Substitutions in a nanobody designed against CutA

The target was the divalent-cation tolerance protein CutA from Hyphomicrobiales.

Target sequence: MGTPMENADRPVLIYATFPTLEEAKRVGSTLVSQRLAACVNVFPGMISIYQWKGAQAEDNEVAMIIKTRAGLADAVMTETKKQHPHEVPALLVLPTEGGSDDYCAWIMSETKDGGV

Starting nanobody, numbered sequentially: EVQLVESGGGLVQPGGSLRLSCAASGFTSNIGATAWFRQAPGKEREGVSGITNIKGRTYYADSVKGRFTISSDNAKNTVYLQMNSLRPEDTAVYYCARTTFPKYGGIDEDYYEYWGKGTLVTVSS

Co-folded model of the target and the binder:
């Protein structure tokens, strides 16, 4: 009997932020078209609060959650960084502990390395 | 000891061209953006053009679009402003500035941390 089926690959989320809705939609569309993401969720109206030059600053930005598989996370971040208007874009991988079976299977079927 | 040194200013006739240079030294990282600002006598300083240092995304004030071109030579740590079709209203002291803010590109001076001393451009018959 061989090794158990290789199932280290699993859904992950990638949190990204963008300065505008137009930029987020453009990048998200590319990721889905290239099958680097099963889908993206774009959330306008995000308030970014941070320190700059010793004072608190506040910006309206756009958040994006990218739904993909762990094995594509580096490729997703590379493509997103390439197209992103910021010099150092916010990109964080969020692991999942699980999800509904049908939804997780859909993510795998809609991304490159999932059962070609 | 970070420095920004402008050069290339001078006297030019209307319709003429100049190329400004901004040589950067002492920066440990290229993250951020470089921009040109100008201040005419008796006026507020205004943004002219900017370029993000790594990705090379460019920005222009409406008054200079189509006439000015910003570019960079990373091997020389230098940013250039090619100014064509110059007009008397382009007369100003031109300042090079740099920000290290990772998510900013543009010509809003509130984001710019480091400034050169300026170079004078005079457009006159």
């Amino acid at each position: 009997m061989g090794t158990p089926m290789e199932n280290a690959d699993r859904p992950v989320l990638i949190y990204a932020t963008f300065p505008t809705l137009e930029e987020a939609k453009r990048v998200g569309s590319t990721l889905v078209s290239q099958r680097l993401a099963a889908c993206v969720n774009v959330f306008p109206g995000m308030i970014s609060i941070y320190q700059w030059k010793g004072a608190q600053a506040e910006d309206n930005e756009v958040a994006m959650i990218i739904k993909t598989r762990a094995g594509l996370a580096d490729a997703v971040m590379t493509e997103t960084k390439k197209q992103h208007p910021h010099e150092v874009p916010a990109l964080l991988v969020l692991p999942t502990e699980g999800g509904s079976d049908d939804y997780c299977a859909w993510i795998m079927s809609e991304t490159k390395d999932g059962g070609v | 000891e970070v420095q920004l040194v402008e050069s290339g200013g001078g006297l030019v006739q209307p319709g003429g061209s100049l190329r400004l240079s901004c040589a950067a030294s002492g920066f440990t990282s290229n993250i951020g953006a470089t921009a040109w600002f100008r201040q005419a006598p008796g006026k507020e300083r205004e943004g002219v053009s900017g370029i993000t240092n790594i990705k090379g995304r460019t920005y222009y004030a409406d008054s200079v679009k189509g006439r000015f071109t910003i570019s960079s030579d990373n091997a020389k740590n230098t940013v250039y402003l090619q100014m064509n079709s110059l007009r008397p209203e382009d007369t100003a002291v031109y300042y090079c500035a740099r920000t290290t803010f990772p998510k900013y590109g543009g010509i809003d001076e509130d984001y710019y941390e480091y400034w050169g001393k300026g170079t004078l451009v005079t457009v006159s018959s």

All structures and effects on binding were computed, not measured experimentally.

1. T100F+K103S+D110E altered the starting binder's CDR3. Thr100 had no steady contact, while Asp110 made a backbone hydrogen bond to target Lys53. Lys103 engaged target Ser48, Tyr50 and His86 and formed salt bridges with Asp59 and Glu61. Predicted binding deteriorated. No reliable pose emerged, possibly because serine lacks lysine's reach and charge.

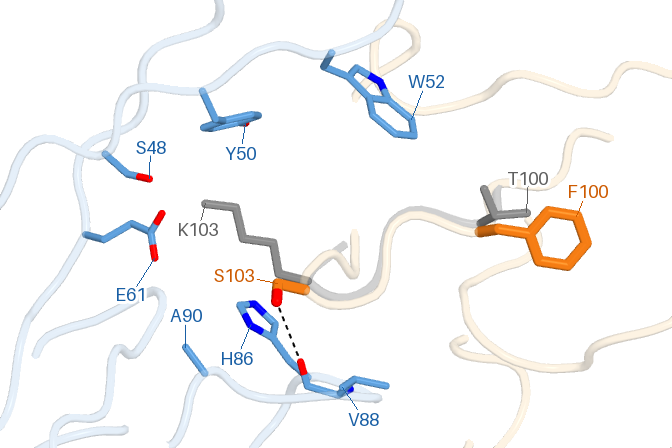
K103S and T100F near target Ser48, Tyr50, Trp52, Glu61 and His86, with old side chains gray, new ones orange and target residues blue. The close-ups each come from a single predicted structure, whose polar contacts are dashed; only those that persist from model to model count as bonds in the text.

2. In G32R+F101H+P102I+G105Y, Gly32 and Pro102 had made backbone bonds to target Glu87, Pro102 also to Val88. Phe101 had rested against target Tyr50 and Trp52, and Gly105 had no steady partner. The combination was predicted to favor binding and became the baseline. Those backbone bonds disappeared, but His101 hydrogen-bonded to target Tyr50, while Tyr105 covered target Pro19, Thr20 and Pro85 and bonded to Glu23. Either gain could have contributed.

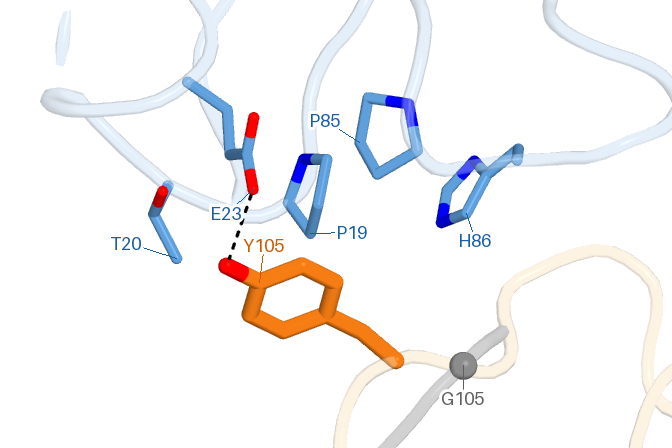
G105Y near target Pro19, Thr20, Glu23, Pro85 and His86, with the old binder overlaid on the new pose.

3. I102N replaced an isoleucine lying against target Val88. Relative to the baseline, it scarcely altered the modelled association and was not kept. Asn102 made backbone bonds with target Glu87 and Val88, but the binder's Tyr105 lost its bond to target Glu23, perhaps offsetting the gain.

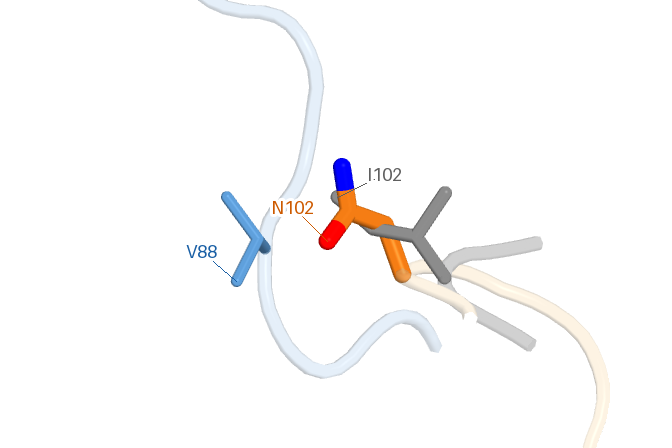
I102N beside target Val88.

4. H101F exchanged the histidine that contacted target Trp52 and hydrogen-bonded to Tyr50. On this prediction, binding would be weaker. No dependable pose was found. Phenylalanine had been accommodated in the starting design, but its ring cannot supply the hydrogen bond, which may have mattered in this revised loop.

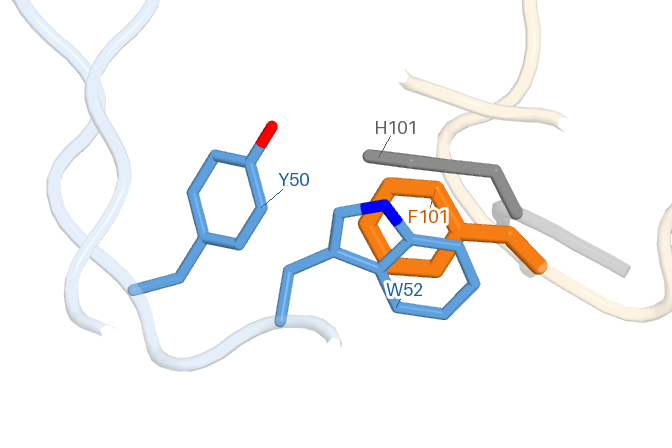
H101F beside target Tyr50 and Trp52.

5. Y104I replaced a tyrosine with a backbone hydrogen bond to target His86. Computed binding improved, and this mutant became the baseline. Ile104 only grazed that histidine, while the binder's Tyr111 gained a bond to target Asp59. The benefit may have been indirect, since the local contacts did not explain it.

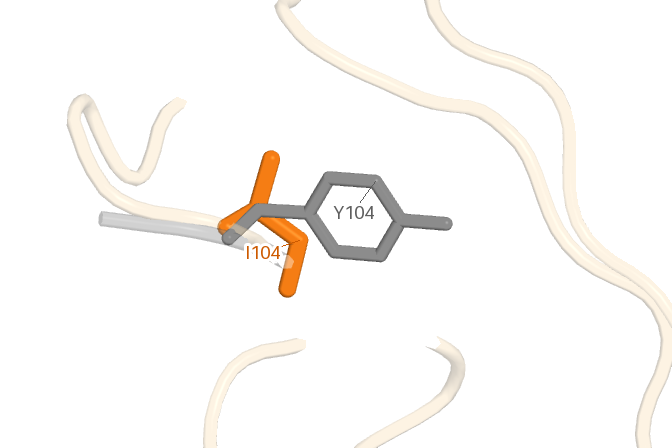
Y104I, with no target residue close enough to draw.

6. R32M+K55I+I104Y+E113W changed Arg32, against target Glu87; Ile104, grazing target His86; and Glu113, against target Trp52 and Lys53. Lys55 had hydrogen-bonded to the backbone of target Lys81, His84 and His86. The set was predicted to be highly unfavorable and yielded no credible pose. Losing the lysine's amine, well suited to backbone carbonyls, was one plausible cause.

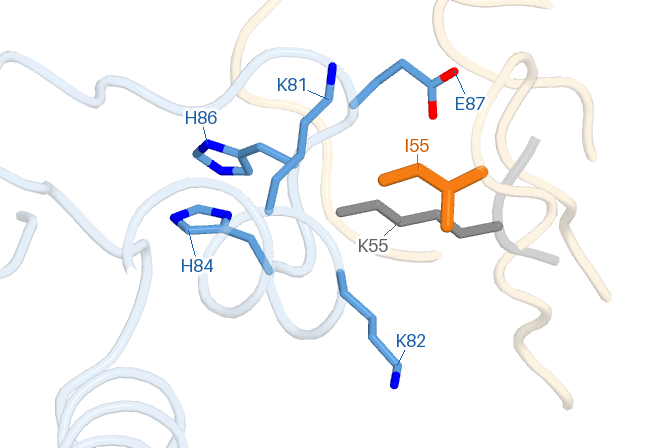
K55I near target Lys81, His84, His86 and Glu87.

7. In I54V+T99R+H101Y+Y112W, Ile54 had contacted target Glu87, and His101 target Tyr50 and Trp52. Thr99 and Tyr112 had brushed target Trp52 and Lys53, respectively. The substitutions greatly weakened the modelled association. The binder could not be placed reliably; the larger side chains may have crowded the target's aromatic patch.

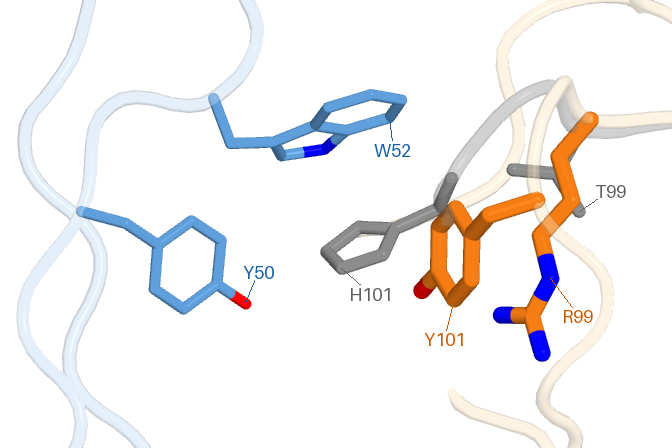
H101Y and T99R near target Tyr50 and Trp52, overlaid on the earlier pose.

8. Y105L+Y111F+Y112P removed tyrosines that had, respectively, covered the target's Pro19 patch while bonding to Glu23, bonded to target Asp59, and brushed target Lys53. On this prediction, binding would be much weaker. No trustworthy pose remained. The missing hydroxyls, or proline's constraint on the backbone, could have been responsible.

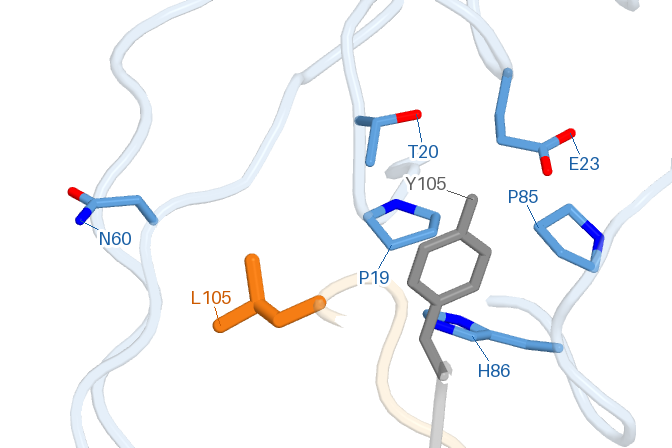
Y105L near target Pro19, Thr20, Glu23 and Pro85, overlaid on the earlier pose.

9. I104Q replaced the isoleucine that skimmed target His86. Predicted binding held roughly steady, and the baseline was retained. Glutamine made equally little contact, suggesting that this side chain contributed little directly. Elsewhere, the binder's Glu113 gained a salt bridge to target Lys53, while its Tyr111 lost the bond to target Asp59.

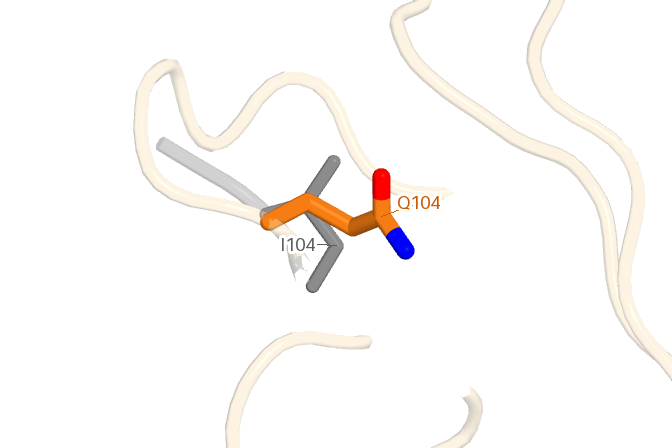
I104Q, with no target residue within drawing range.

10. In Y59H+K103D+Y111N+Y112N, Tyr59 and Tyr112 had lightly touched target Pro85 and Lys53, respectively, and Tyr111 had bonded to target Asp59. Lys103 had been paired with target Glu61. The combination was computed to be very unfavorable, without a convincing pose. An aspartate facing the target's Asp59 and Glu61 probably introduced repulsion, although it was not tested alone.

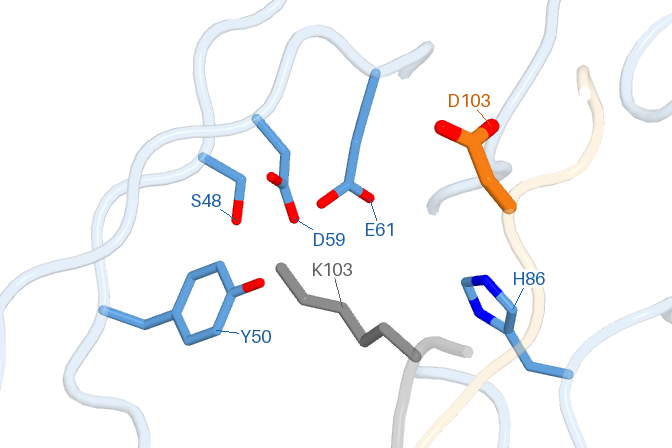
K103D near target Ser48, Tyr50, Asp59, Glu61 and His86, overlaid on the earlier pose.

11. Y105K exchanged the ring that spanned target Pro19, Thr20, Glu23 and Pro85. Relative to the baseline, it sharply weakened the predicted association. Lys105 left that patch and formed a salt bridge with target Asp59. The new charge pair apparently could not replace a broad ring against the prolines and a hydroxyl directed at Glu23.

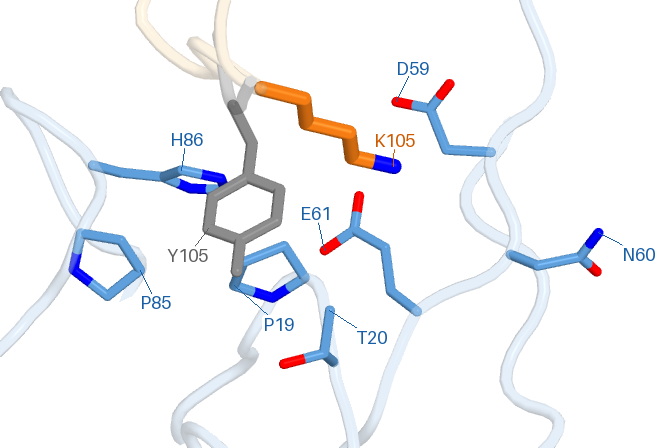
Y105K near target Pro19, Thr20, Asp59, Glu61 and Pro85.

12. N53T+I54N+K103R changed Asn53, which skimmed target Glu87; Ile54, which lay against it with a backbone bond; and Lys103, which engaged target Ser48, Tyr50, Glu61 and His86. On this prediction, binding would be stronger, and the mutant became the baseline. Thr53 remained peripheral, Asn54 added a hydrogen bond to target Glu87, and Arg103 preserved the lysine's partners. The binder's Ile102 also gained backbone bonds with target Glu87 and Val88. An amide plausibly suited the glutamate better, but no substitution was isolated.

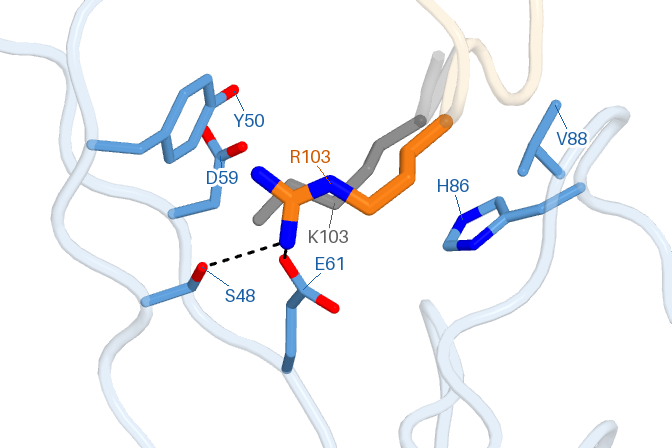
K103R near target Ser48, Tyr50, Asp59, Glu61 and His86.

13. In R32Y+N54V+Y59I, Arg32 and Asn54 had contacted target Glu87, and Tyr59 had grazed target Pro85. Modelled binding deteriorated against the baseline. Tyr32 reached target Glu87 and Val88, but Val54 kept only the backbone bond and Ile59 had no steady contact. The binder's Ile102 also lost its backbone bonds. Reduced polar contact around the glutamate may have been the cost.

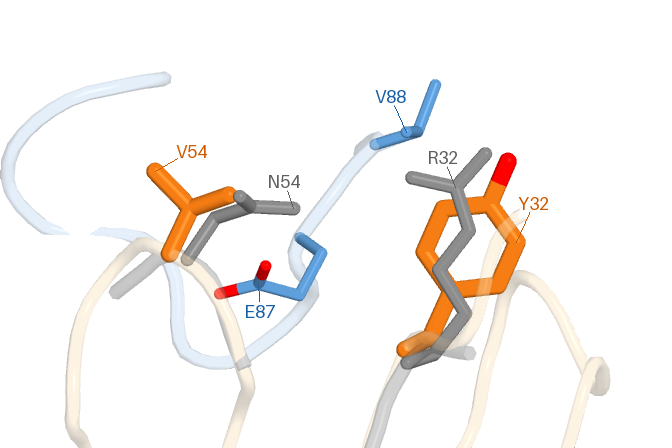
R32Y and N54V beside target Glu87 and Val88.

14. N54L+I104L+E113D replaced Asn54, bonded to target Glu87; Ile104, brushing target Pro85 and His86; and Glu113, against target Trp52 and Lys53. The set was predicted to be unfavorable. Leu104 stayed marginal and Asp113 retained its predecessor's partners. Leu54 lacked the side-chain hydrogen bond, again suggesting a preference for asparagine.

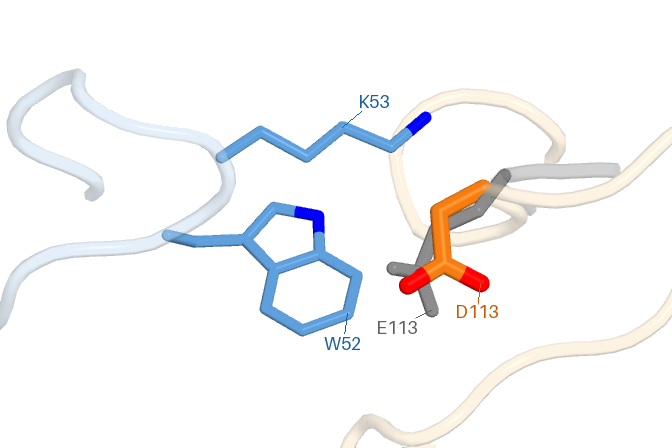
E113D beside target Trp52 and Lys53.

15. R32G+H101R+I102P+I104Y altered binder residues facing target Glu87, the Tyr50 and Trp52 pair, Val88, and His86, respectively. The substitutions greatly weakened the computed association. Pro102 kept the backbone bonds and Arg101 still hydrogen-bonded to target Tyr50. However, neither Arg101 nor the binder's Arg103 lay against that ring any longer, and the binder's Tyr105 lost its bond to target Glu23. These distributed losses may explain the decline.

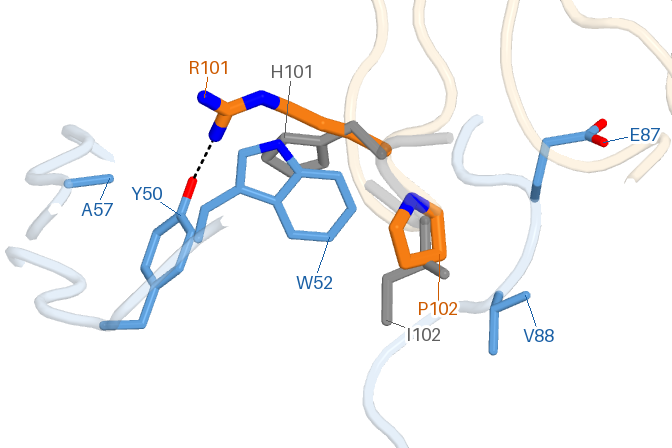
I102P and H101R near target Tyr50, Trp52, Glu87 and Val88.

16. In K55R+Y59Q+H101E+I102L, Lys55 had bonded to the target backbone around His84, and Tyr59 had skimmed target Pro85. His101 had engaged target Tyr50 and Trp52, and Ile102 target Glu87 and Val88. On this prediction, binding would be far weaker. No reliable pose was obtained. Glutamate may have suited the aromatic patch poorly, or arginine may have been too bulky for the lysine's site.

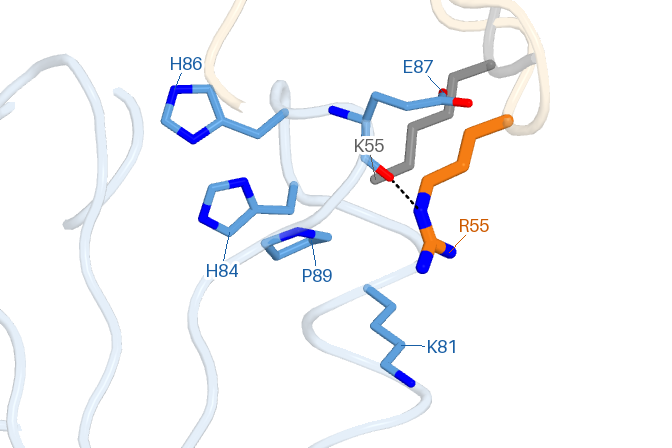
K55R near target Lys81, His84, His86 and Glu87.

17. R57L+Y59I+Y111F changed Arg57, which lay against target Pro85 and paired with Glu23 despite nearby Arg26; Tyr59, which grazed target Pro85; and Tyr111, which contacted target Trp52 and bonded to Asp59. Predicted binding deteriorated severely. Leu57 and Phe111 kept their nonpolar contacts but not the polar ones, and the binder's Tyr105 also lost its bond to target Glu23. Nonpolar contact alone appeared insufficient.

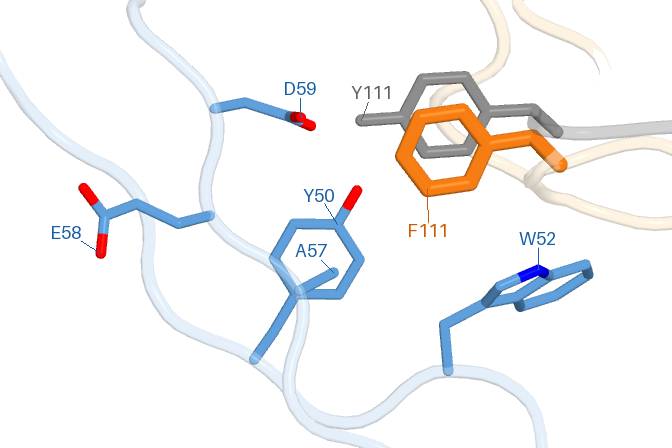
Y111F near target Tyr50, Trp52 and Asp59.

The best design was mutant 12, carrying G32R+N53T+I54N+F101H+P102I+K103R+Y104I+G105Y. It was predicted to bind far better than the starting nanobody, with moderate confidence in its interface.

Final nanobody: EVQLVESGGGLVQPGGSLRLSCAASGFTSNIRATAWFRQAPGKEREGVSGITTNKGRTYYADSVKGRFTISSDNAKNTVYLQMNSLRPEDTAVYYCARTTHIRIYGIDEDYYEYWGKGTLVTVSS

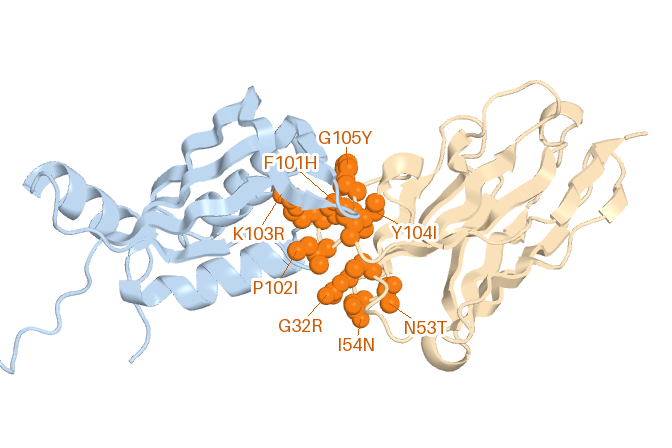
The final complex, with the target pale blue, the binder pale orange and side chains differing from the start as orange spheres.

The predictions favored a binder combining aromatic contact with well-placed polar groups. Single substitutions gave the clearest support to Tyr105, across the target's Pro19, Thr20, Glu23 and Pro85, and to His101, against target Tyr50 and Trp52. Isoleucine was preferred to tyrosine at binder position 104, where glutamine served about equally. Position 102 accepted isoleucine or asparagine beside target Val88.

Combined substitutions suggested, less firmly, a long cation at binder position 103 for target Glu61, Asn54 for target Glu87, and Lys55 for the target's backbone carbonyls. They also supported Arg57 for target Glu23 and Tyr111 for target Trp52 and Asp59. The predictions argued against a short or acidic residue at 103, lysine in place of the ring at 105, and nonpolar replacements that stripped these sites of their hydrogen bonds or salt bridges.